# Mutating a minibinder against a bacterial nucleotidyltransferase family protein

The target is a nucleotidyltransferase family protein from bacteria.

Target sequence: MQLRALYPDFREFLRLLNENGAEYLLIGGYAVGYYGYVRATADMDVWVSTSAENAERVRQALAQFGFAADASQIRFEPGDIYRLGVPPYRLEIVTEIDGVEFAECYARRVMVEVDGLAIPVIDLLSLRKNKLASGRPKDLADLAALPEPDDS

Starting binder sequence: RYLVSLDAELLERVSEHHRRFRVRLRDSEGEVHEVEVNVLVFAGGRLSDEMAERLAREAVERLADRIFNGPAGRRTFRIYVLAFL

The two are predicted to dock like this:
Amino acid sequence: MQLRALYPDFREFLRLLNENGAEYLLIGGYAVGYYGYVRATADMDVWVSTSAENAERVRQALAQFGFAADASQIRFEPGDIYRLGVPPYRLEIVTEIDGVEFAECYARRVMVEVDGLAIPVIDLLSLRKNKLASGRPKDLADLAALPEPDDS
Amino acid sequence: RYLVSLDAELLERVSEHHRRFRVRLRDSEGEVHEVEVNVLVFAGGRLSDEMAERLAREAVERLADRIFNGPAGRRTFRIYVLAFL
């Protein structure tokens, strides 16, 4: 299993998240592609913890990335959505996803190296749970493309 | 549900690089949703009201399904668009 190569600006943002010690999980289409066979997607989805400490670390990464003057205006409250970039390439930062909790998923994270960068990816069981809970046609298609979890 | 119409109102010019909008969306079932959209620009460019509104409208159009059917237990009330210019 292997992640797709990262668009350079998105790789740089993830590098800055790592350097600042921010807690996040790669989710969505890129995570589905890691575990199964999925066509390319233009969007990258990143799920972040909304603790006050983590919000500050993400703001520092955004400031270093180029939003220094306005980073303090970004609140990272539950339910907020953040879109980075312009078409055709977008990185989304989300604070909640269906069916799972960040702390539990983060504890189960799968560390994957891409382009010299260590990236935490949501674990297969959590990803399947998320897709089932979301339940939209595209989510069910993603779920069908994922391998079955191992028994335990 | 799908997006029928939207209306964007500029609330504040927070800085040269940041505009805040209120965007109201009407879905196919007639319900009206309201979100706050913050458009921030990267790379030292200046952000015109017109460009910011275009970016805000685009973001809302792309996120409409998520706005109408947000994650369990919560509706999305704020969007931040972090633009590379």

All structures and effects described here are model predictions, untested by experiment.

## R20H and Y80L

The first variant mutates binder R20, which grazes target Q73, and binder Y80, which packs against target I74 and Y82, hydrogen-bonds to the Q73 backbone and pairs its own backbone with target I81 and R83.

With both mutations introduced, predicted affinity falls far below the baseline, here the starting design. No reliable bound structure emerges. Losing the aromatic ring is a plausible cause, although the two effects cannot be separated.

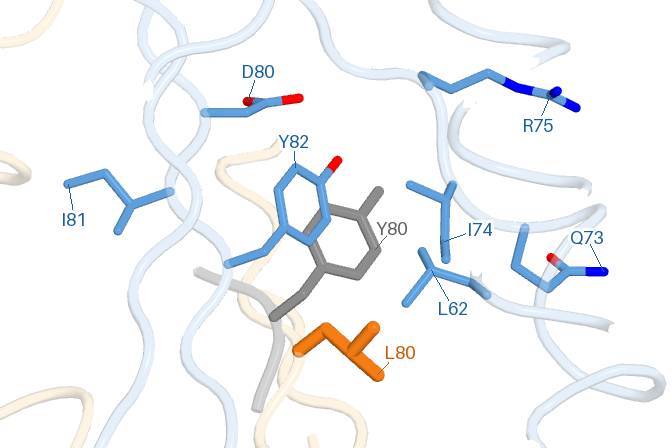
Y80L, with the old side chain gray, the new one orange and target residues, including Q73, I74 and Y82, blue. Dashes in these pictures mark polar contacts in a single prediction; the text goes by what most predictions agree on, which may be fewer bonds.

## R74H and V81Y

Binder R74, in the second helix, rests on target P78 and forms a salt bridge with E96. Binder V81, in the fourth strand, only brushes target R83.

Modelled binding after R74H and V81Y is reduced, and the binder's placement becomes uncertain. Histidine may fail to sustain the salt bridge, or tyrosine may crowd the paired strands.

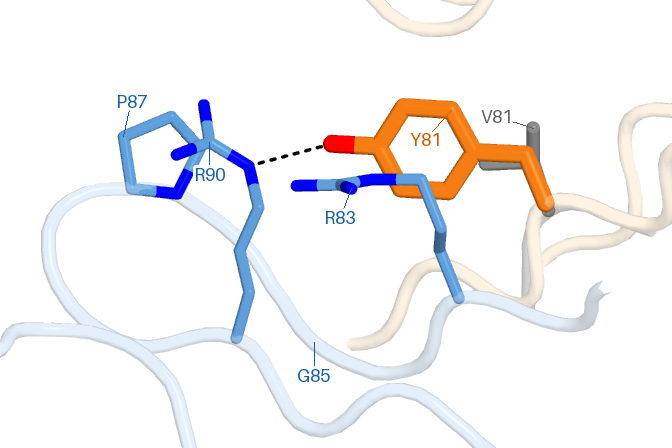
V81Y near target R83, G85, P87 and R90.

## A72H

A72, in the binder's second helix, makes marginal contact with target D98.

The A72H variant is predicted to associate about as readily as the baseline, which is retained. Histidine finds no stable partner. Binder E58 gains a salt bridge to target R83 while binder R74 loses its bridge to target E96, changes that may offset each other.

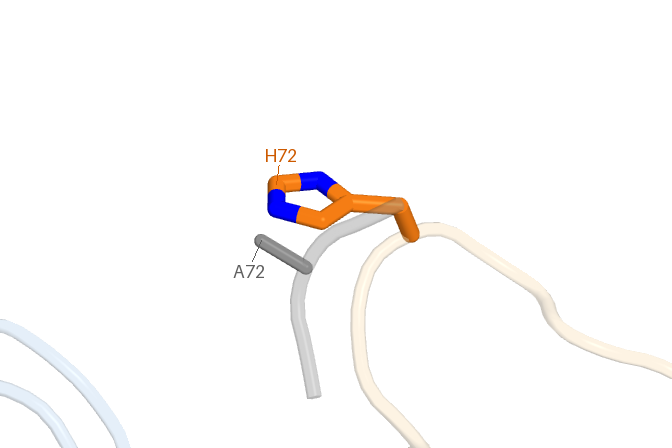
A72H, with the old binder laid onto the new pose and no target residue close enough to draw.

## L82W

L82, in the binder's fourth strand, sits against target L62, F67 and L84, and its backbone pairs with target R83 and G85.

With L82W introduced, computed affinity falls. The model cannot place this variant confidently. Tryptophan is hydrophobic, but probably too bulky for this patch while the backbones remain paired.

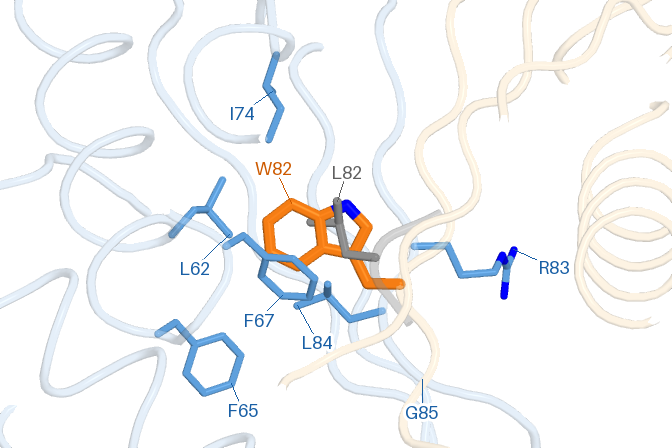
L82W among target L62, F65, F67, I74 and L84.

## L82V

The same binder leucine, lying against target L62, F67 and L84, now becomes valine.

Predicted binding after L82V is reduced, with no dependable structure to inspect. Valine may be too short to reach the hydrophobic patch. Together with the tryptophan result, this suggests that size and shape matter here as well as hydrophobicity.

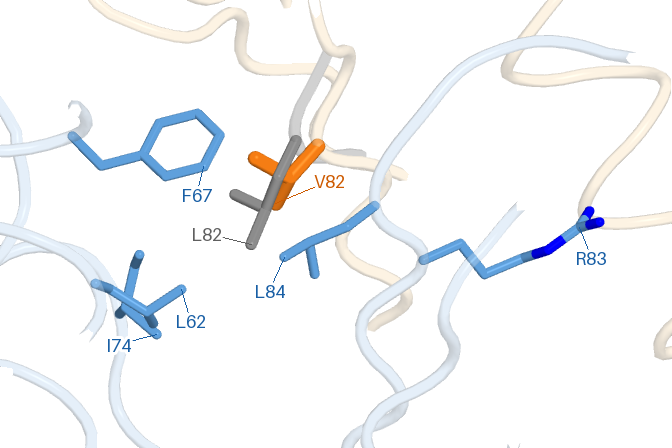
L82V facing target L62, F67, I74 and L84.

## Y80V

Binder Y80, which lies against target I74 and Y82 and hydrogen-bonds to the Q73 backbone, is now mutated alone.

The Y80V variant is expected to associate less readily than the baseline. Its contacts cannot be assigned reliably. Valine generally suits strands, so the likelier problem is the loss of tyrosine's broad ring and hydroxyl, which leucine also lacks.

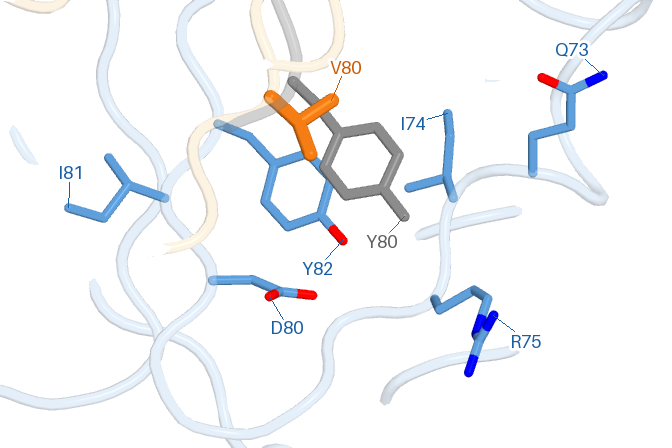
Y80V beside target Q73, I74, R75 and Y82.

## L63K

L63, in the binder's first helix, leans on target I81 and R83.

With L63K introduced, predicted affinity holds steady, and the baseline keeps leucine. Lysine still touches target I81 and forms a salt bridge with E92, but brings positive charge near R83. Among other shifts, binder R66 loses its own bridge to target E92, so the new pairing may merely replace an old one.

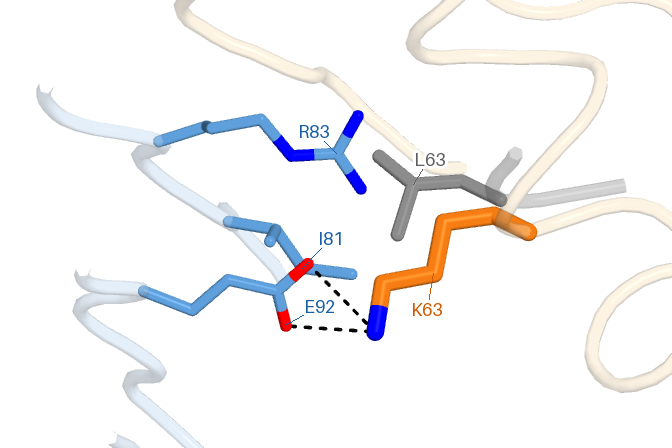
L63K with target I81, R83 and E92.

## V41L

V41, in the binder's third strand, just reaches target F67.

Modelled binding after V41L is essentially unchanged, and the mutation is not kept. Leucine makes the same glancing contact, while binder F84 loses its packing against target F67. Position 41 appears too peripheral for the added carbon to help.

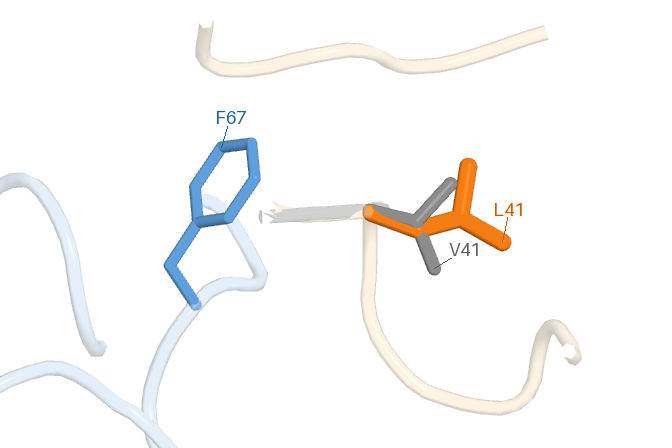
V41L next to target F67.

## N69E and R78E

Binder N69, in the first helix, skims target R136. Binder R78, in the fourth strand, forms salt bridges with target E77 and D80, lies near target R75 and pairs its backbone with I81.

The double variant is predicted to associate less readily than the baseline, and no convincing complex is obtained. Glutamate at 78 would face acidic residues, making repulsion a reasonable explanation, though N69E may contribute.

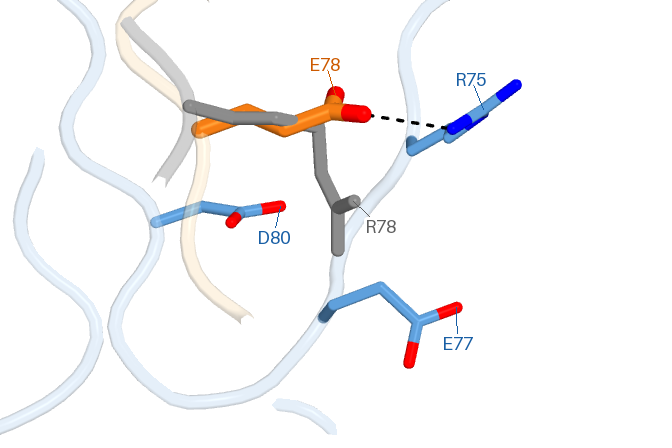
R78E near target R75, E77 and D80.

## L63V

Binder L63, in contact with target I81 and R83, is shortened to valine.

With L63V introduced, computed affinity stays about level, so the baseline stands. Valine keeps the contact with target I81 but loses R83. Leucine, lysine and valine all reach I81, which may explain the tolerance at this position.

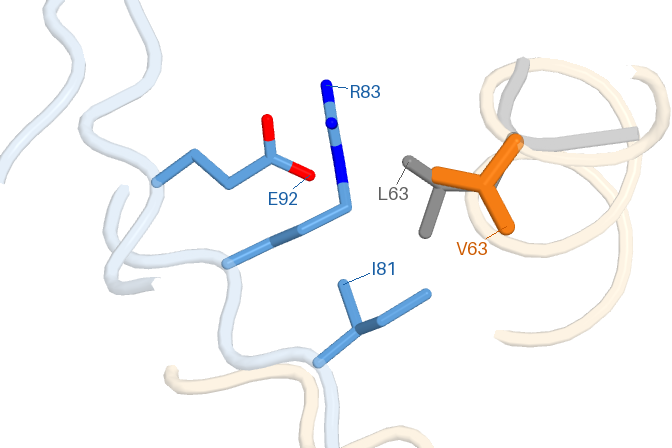
L63V with target I81, R83 and E92.

## I79V

I79, in the binder's fourth strand, lightly touches target I81.

Predicted binding after I79V is about the same, and isoleucine stays. Valine retains the faint contact. Packing is lost between binder L40 and target I74 and between binder R66 and target I81, apparently at little cost.

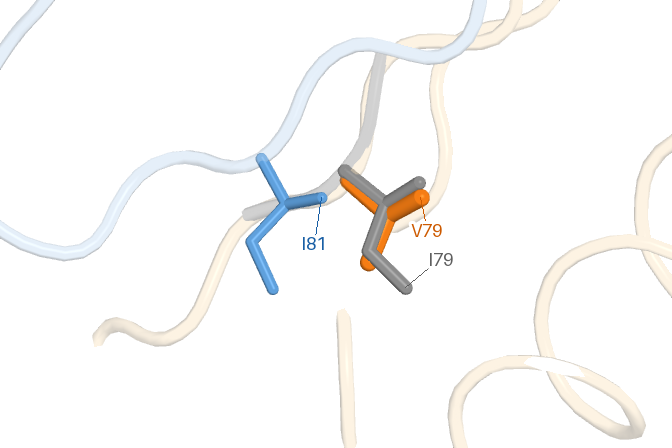
I79V beside target I81.

## R62D

R62, in the binder's first helix, holds its positive charge close to target R83.

The R62D variant is predicted to associate more readily and becomes the new baseline. Aspartate forms salt bridges with target R83 and R90. Binder R78 also gains packing against target R75, and binder L82 against target I74. The charge reversal probably helps by turning repulsion into attraction.

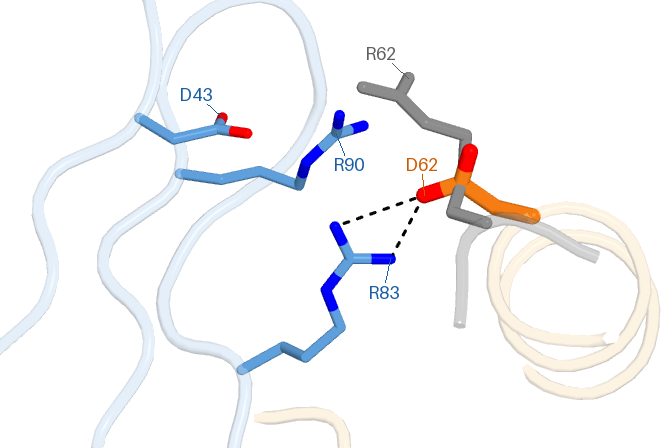
R62D with target D43, R83 and R90.

## L40Y and R66G

Binder L40, in the third strand, contacts target F67, D70 and I74. Binder R66, in the first helix, rests on target I81 and forms a salt bridge with E92.

With L40Y and R66G introduced, predicted affinity drops sharply below the R62D baseline. Tyrosine keeps only target D70, and glycine merely grazes target R136. Binder S15 and H18 lose their contacts with target D70 and Q73, respectively. Poorer hydrophobic packing, the missing salt bridge and glycine's tendency to loosen helices could each contribute.

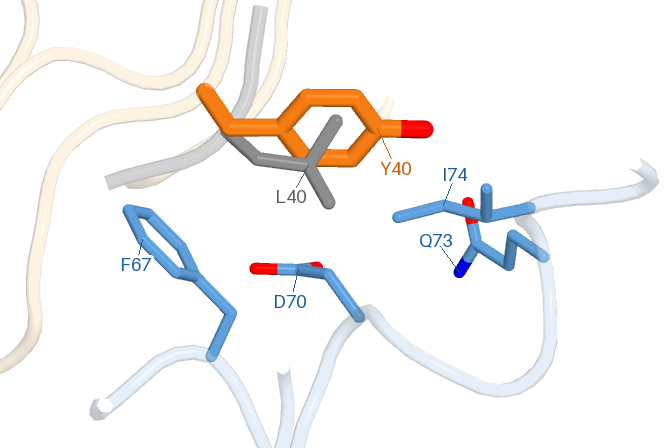
L40Y near target F67, D70, Q73 and I74.

## F42A and A43D

These neighbours lie in a binder loop. F42 covers target F65, G66 and F67, while A43 makes a backbone hydrogen bond with target G66.

Modelled binding after F42A and A43D is improved, and both join the baseline. Alanine at 42 touches only target F67. Aspartate at 43 keeps the backbone bond, packs along target G66, F67 and A68, and hydrogen-bonds to the backbone of A68 and A69. A carboxylate is a good partner for exposed backbone amides, and the smaller neighbour may give it room, but neither mutation is tested alone.

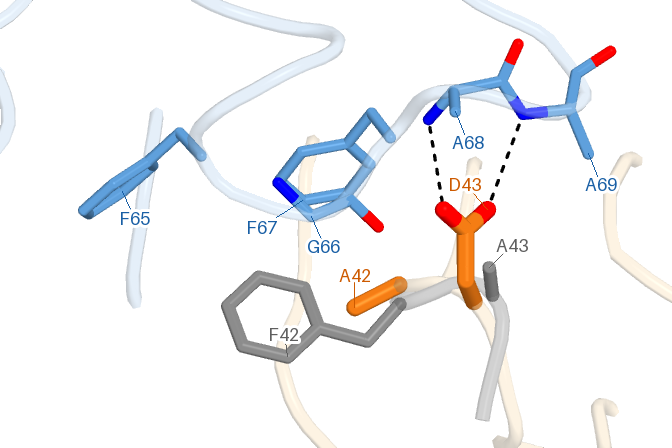
F42A and A43D along target F65, G66, F67, A68 and A69.

## F84L

F84, in a loop at the binder's end, contacts target F65 and F67 in the current baseline.

The F84L variant is expected to associate about as readily as the baseline and is not carried forward. Leucine keeps those partners and adds target D9, L84 and G85. Either hydrophobic side chain seems adequate, and touching more residues need not raise predicted affinity.

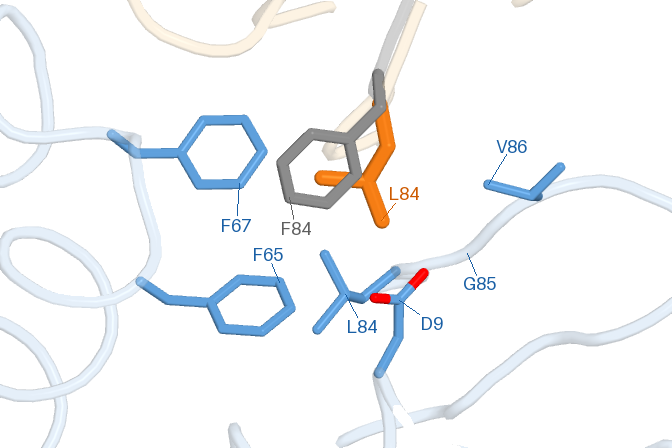
F84L among target D9, F65, F67, L84 and G85.

## F77R

F77, in the loop before the binder's fourth strand, has no persistent contact with the target.

With F77R introduced, predicted affinity rises greatly, and the mutation enters the baseline. Arginine only brushes target G79, so its direct contacts do not explain the gain. Elsewhere, binder P71 now packs against target D98, and binder A72 against target I97. The second helix may settle differently, or the added positive charge may suit the acidic region around target E77 and D80.

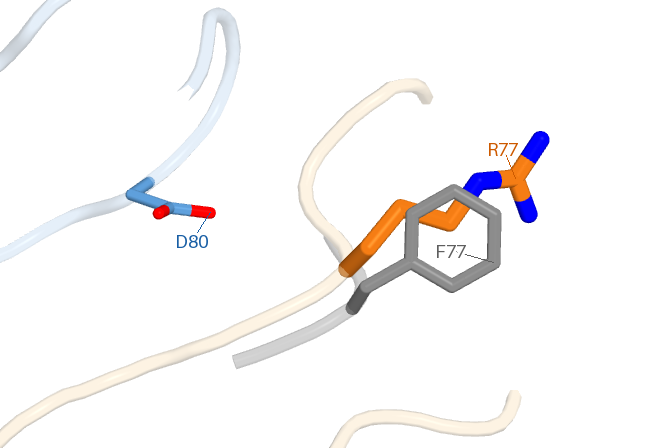
F77R near target D80.

## A72M

Binder A72 now sits against target I97 and makes a backbone hydrogen bond to D98.

Computed binding after A72M is reduced, so alanine stays. Methionine trades these contacts for packing against target E96, and binder P71 loses contact with target S134. A larger side chain may disturb the seating of the helix. Histidine was perhaps tolerated earlier because this position was then scarcely engaged.

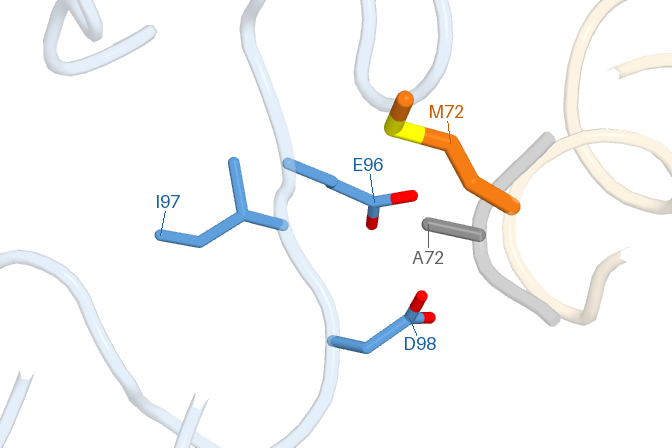
A72M beside target E96, I97 and D98.

## D62I

Binder D62, which forms salt bridges with target R83 and R90, becomes isoleucine.

The D62I variant is predicted to associate less readily than the baseline, which keeps aspartate. Isoleucine packs against target R83 but cannot form the bridges. This suggests that aspartate contributes attraction of its own, beyond removing the original arginine's repulsion.

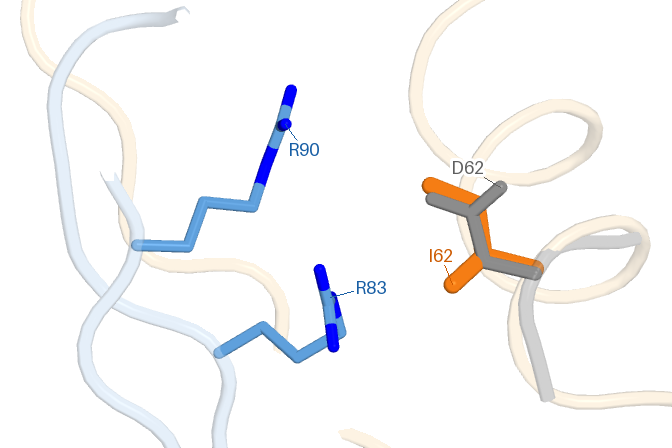
D62I with target R83 and R90.

## The resulting design

The best design carries R62D, F42A, A43D and F77R. It is predicted to bind far better than the starting design, and its interface is modelled with confidence.

Final binder sequence: RYLVSLDAELLERVSEHHRRFRVRLRDSEGEVHEVEVNVLVADGGRLSDEMAERLAREAVEDLADRIFNGPAGRRTRRIYVLAFL

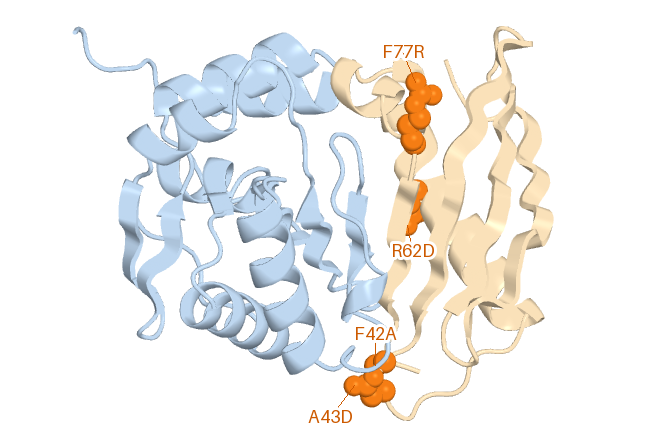
The whole final complex, with the target pale blue, the binder pale orange and the side chains that differ from the start as orange spheres.

## What this target wants from a binder

The predictions favor a binder strand whose positions 78, 80 and 82 pair with the target backbone at I81, R83 and G85. Along it, they prefer arginine at 78 facing target E77 and D80, tyrosine at 80 against target I74 and Y82, and leucine at 82 against target L62, F67 and L84.

Around that strand, they favor aspartate at binder position 62 for target R83 and R90, the binder pair A42 and D43 against the target loop from G66 to A69, and arginine over phenylalanine at binder position 77, for reasons that remain unclear. Binder L40 and R66 are worth keeping, although they are tested only together. Binder positions 41, 63, 79 and 84 tolerate the substitutions tried.

The predictions argue against shrinking binder Y80, resizing L82, placing a positive or hydrophobic residue at 62, or adding bulk at 72 once its helix meets the target. Negative charge at binder position 78 is probably also best avoided.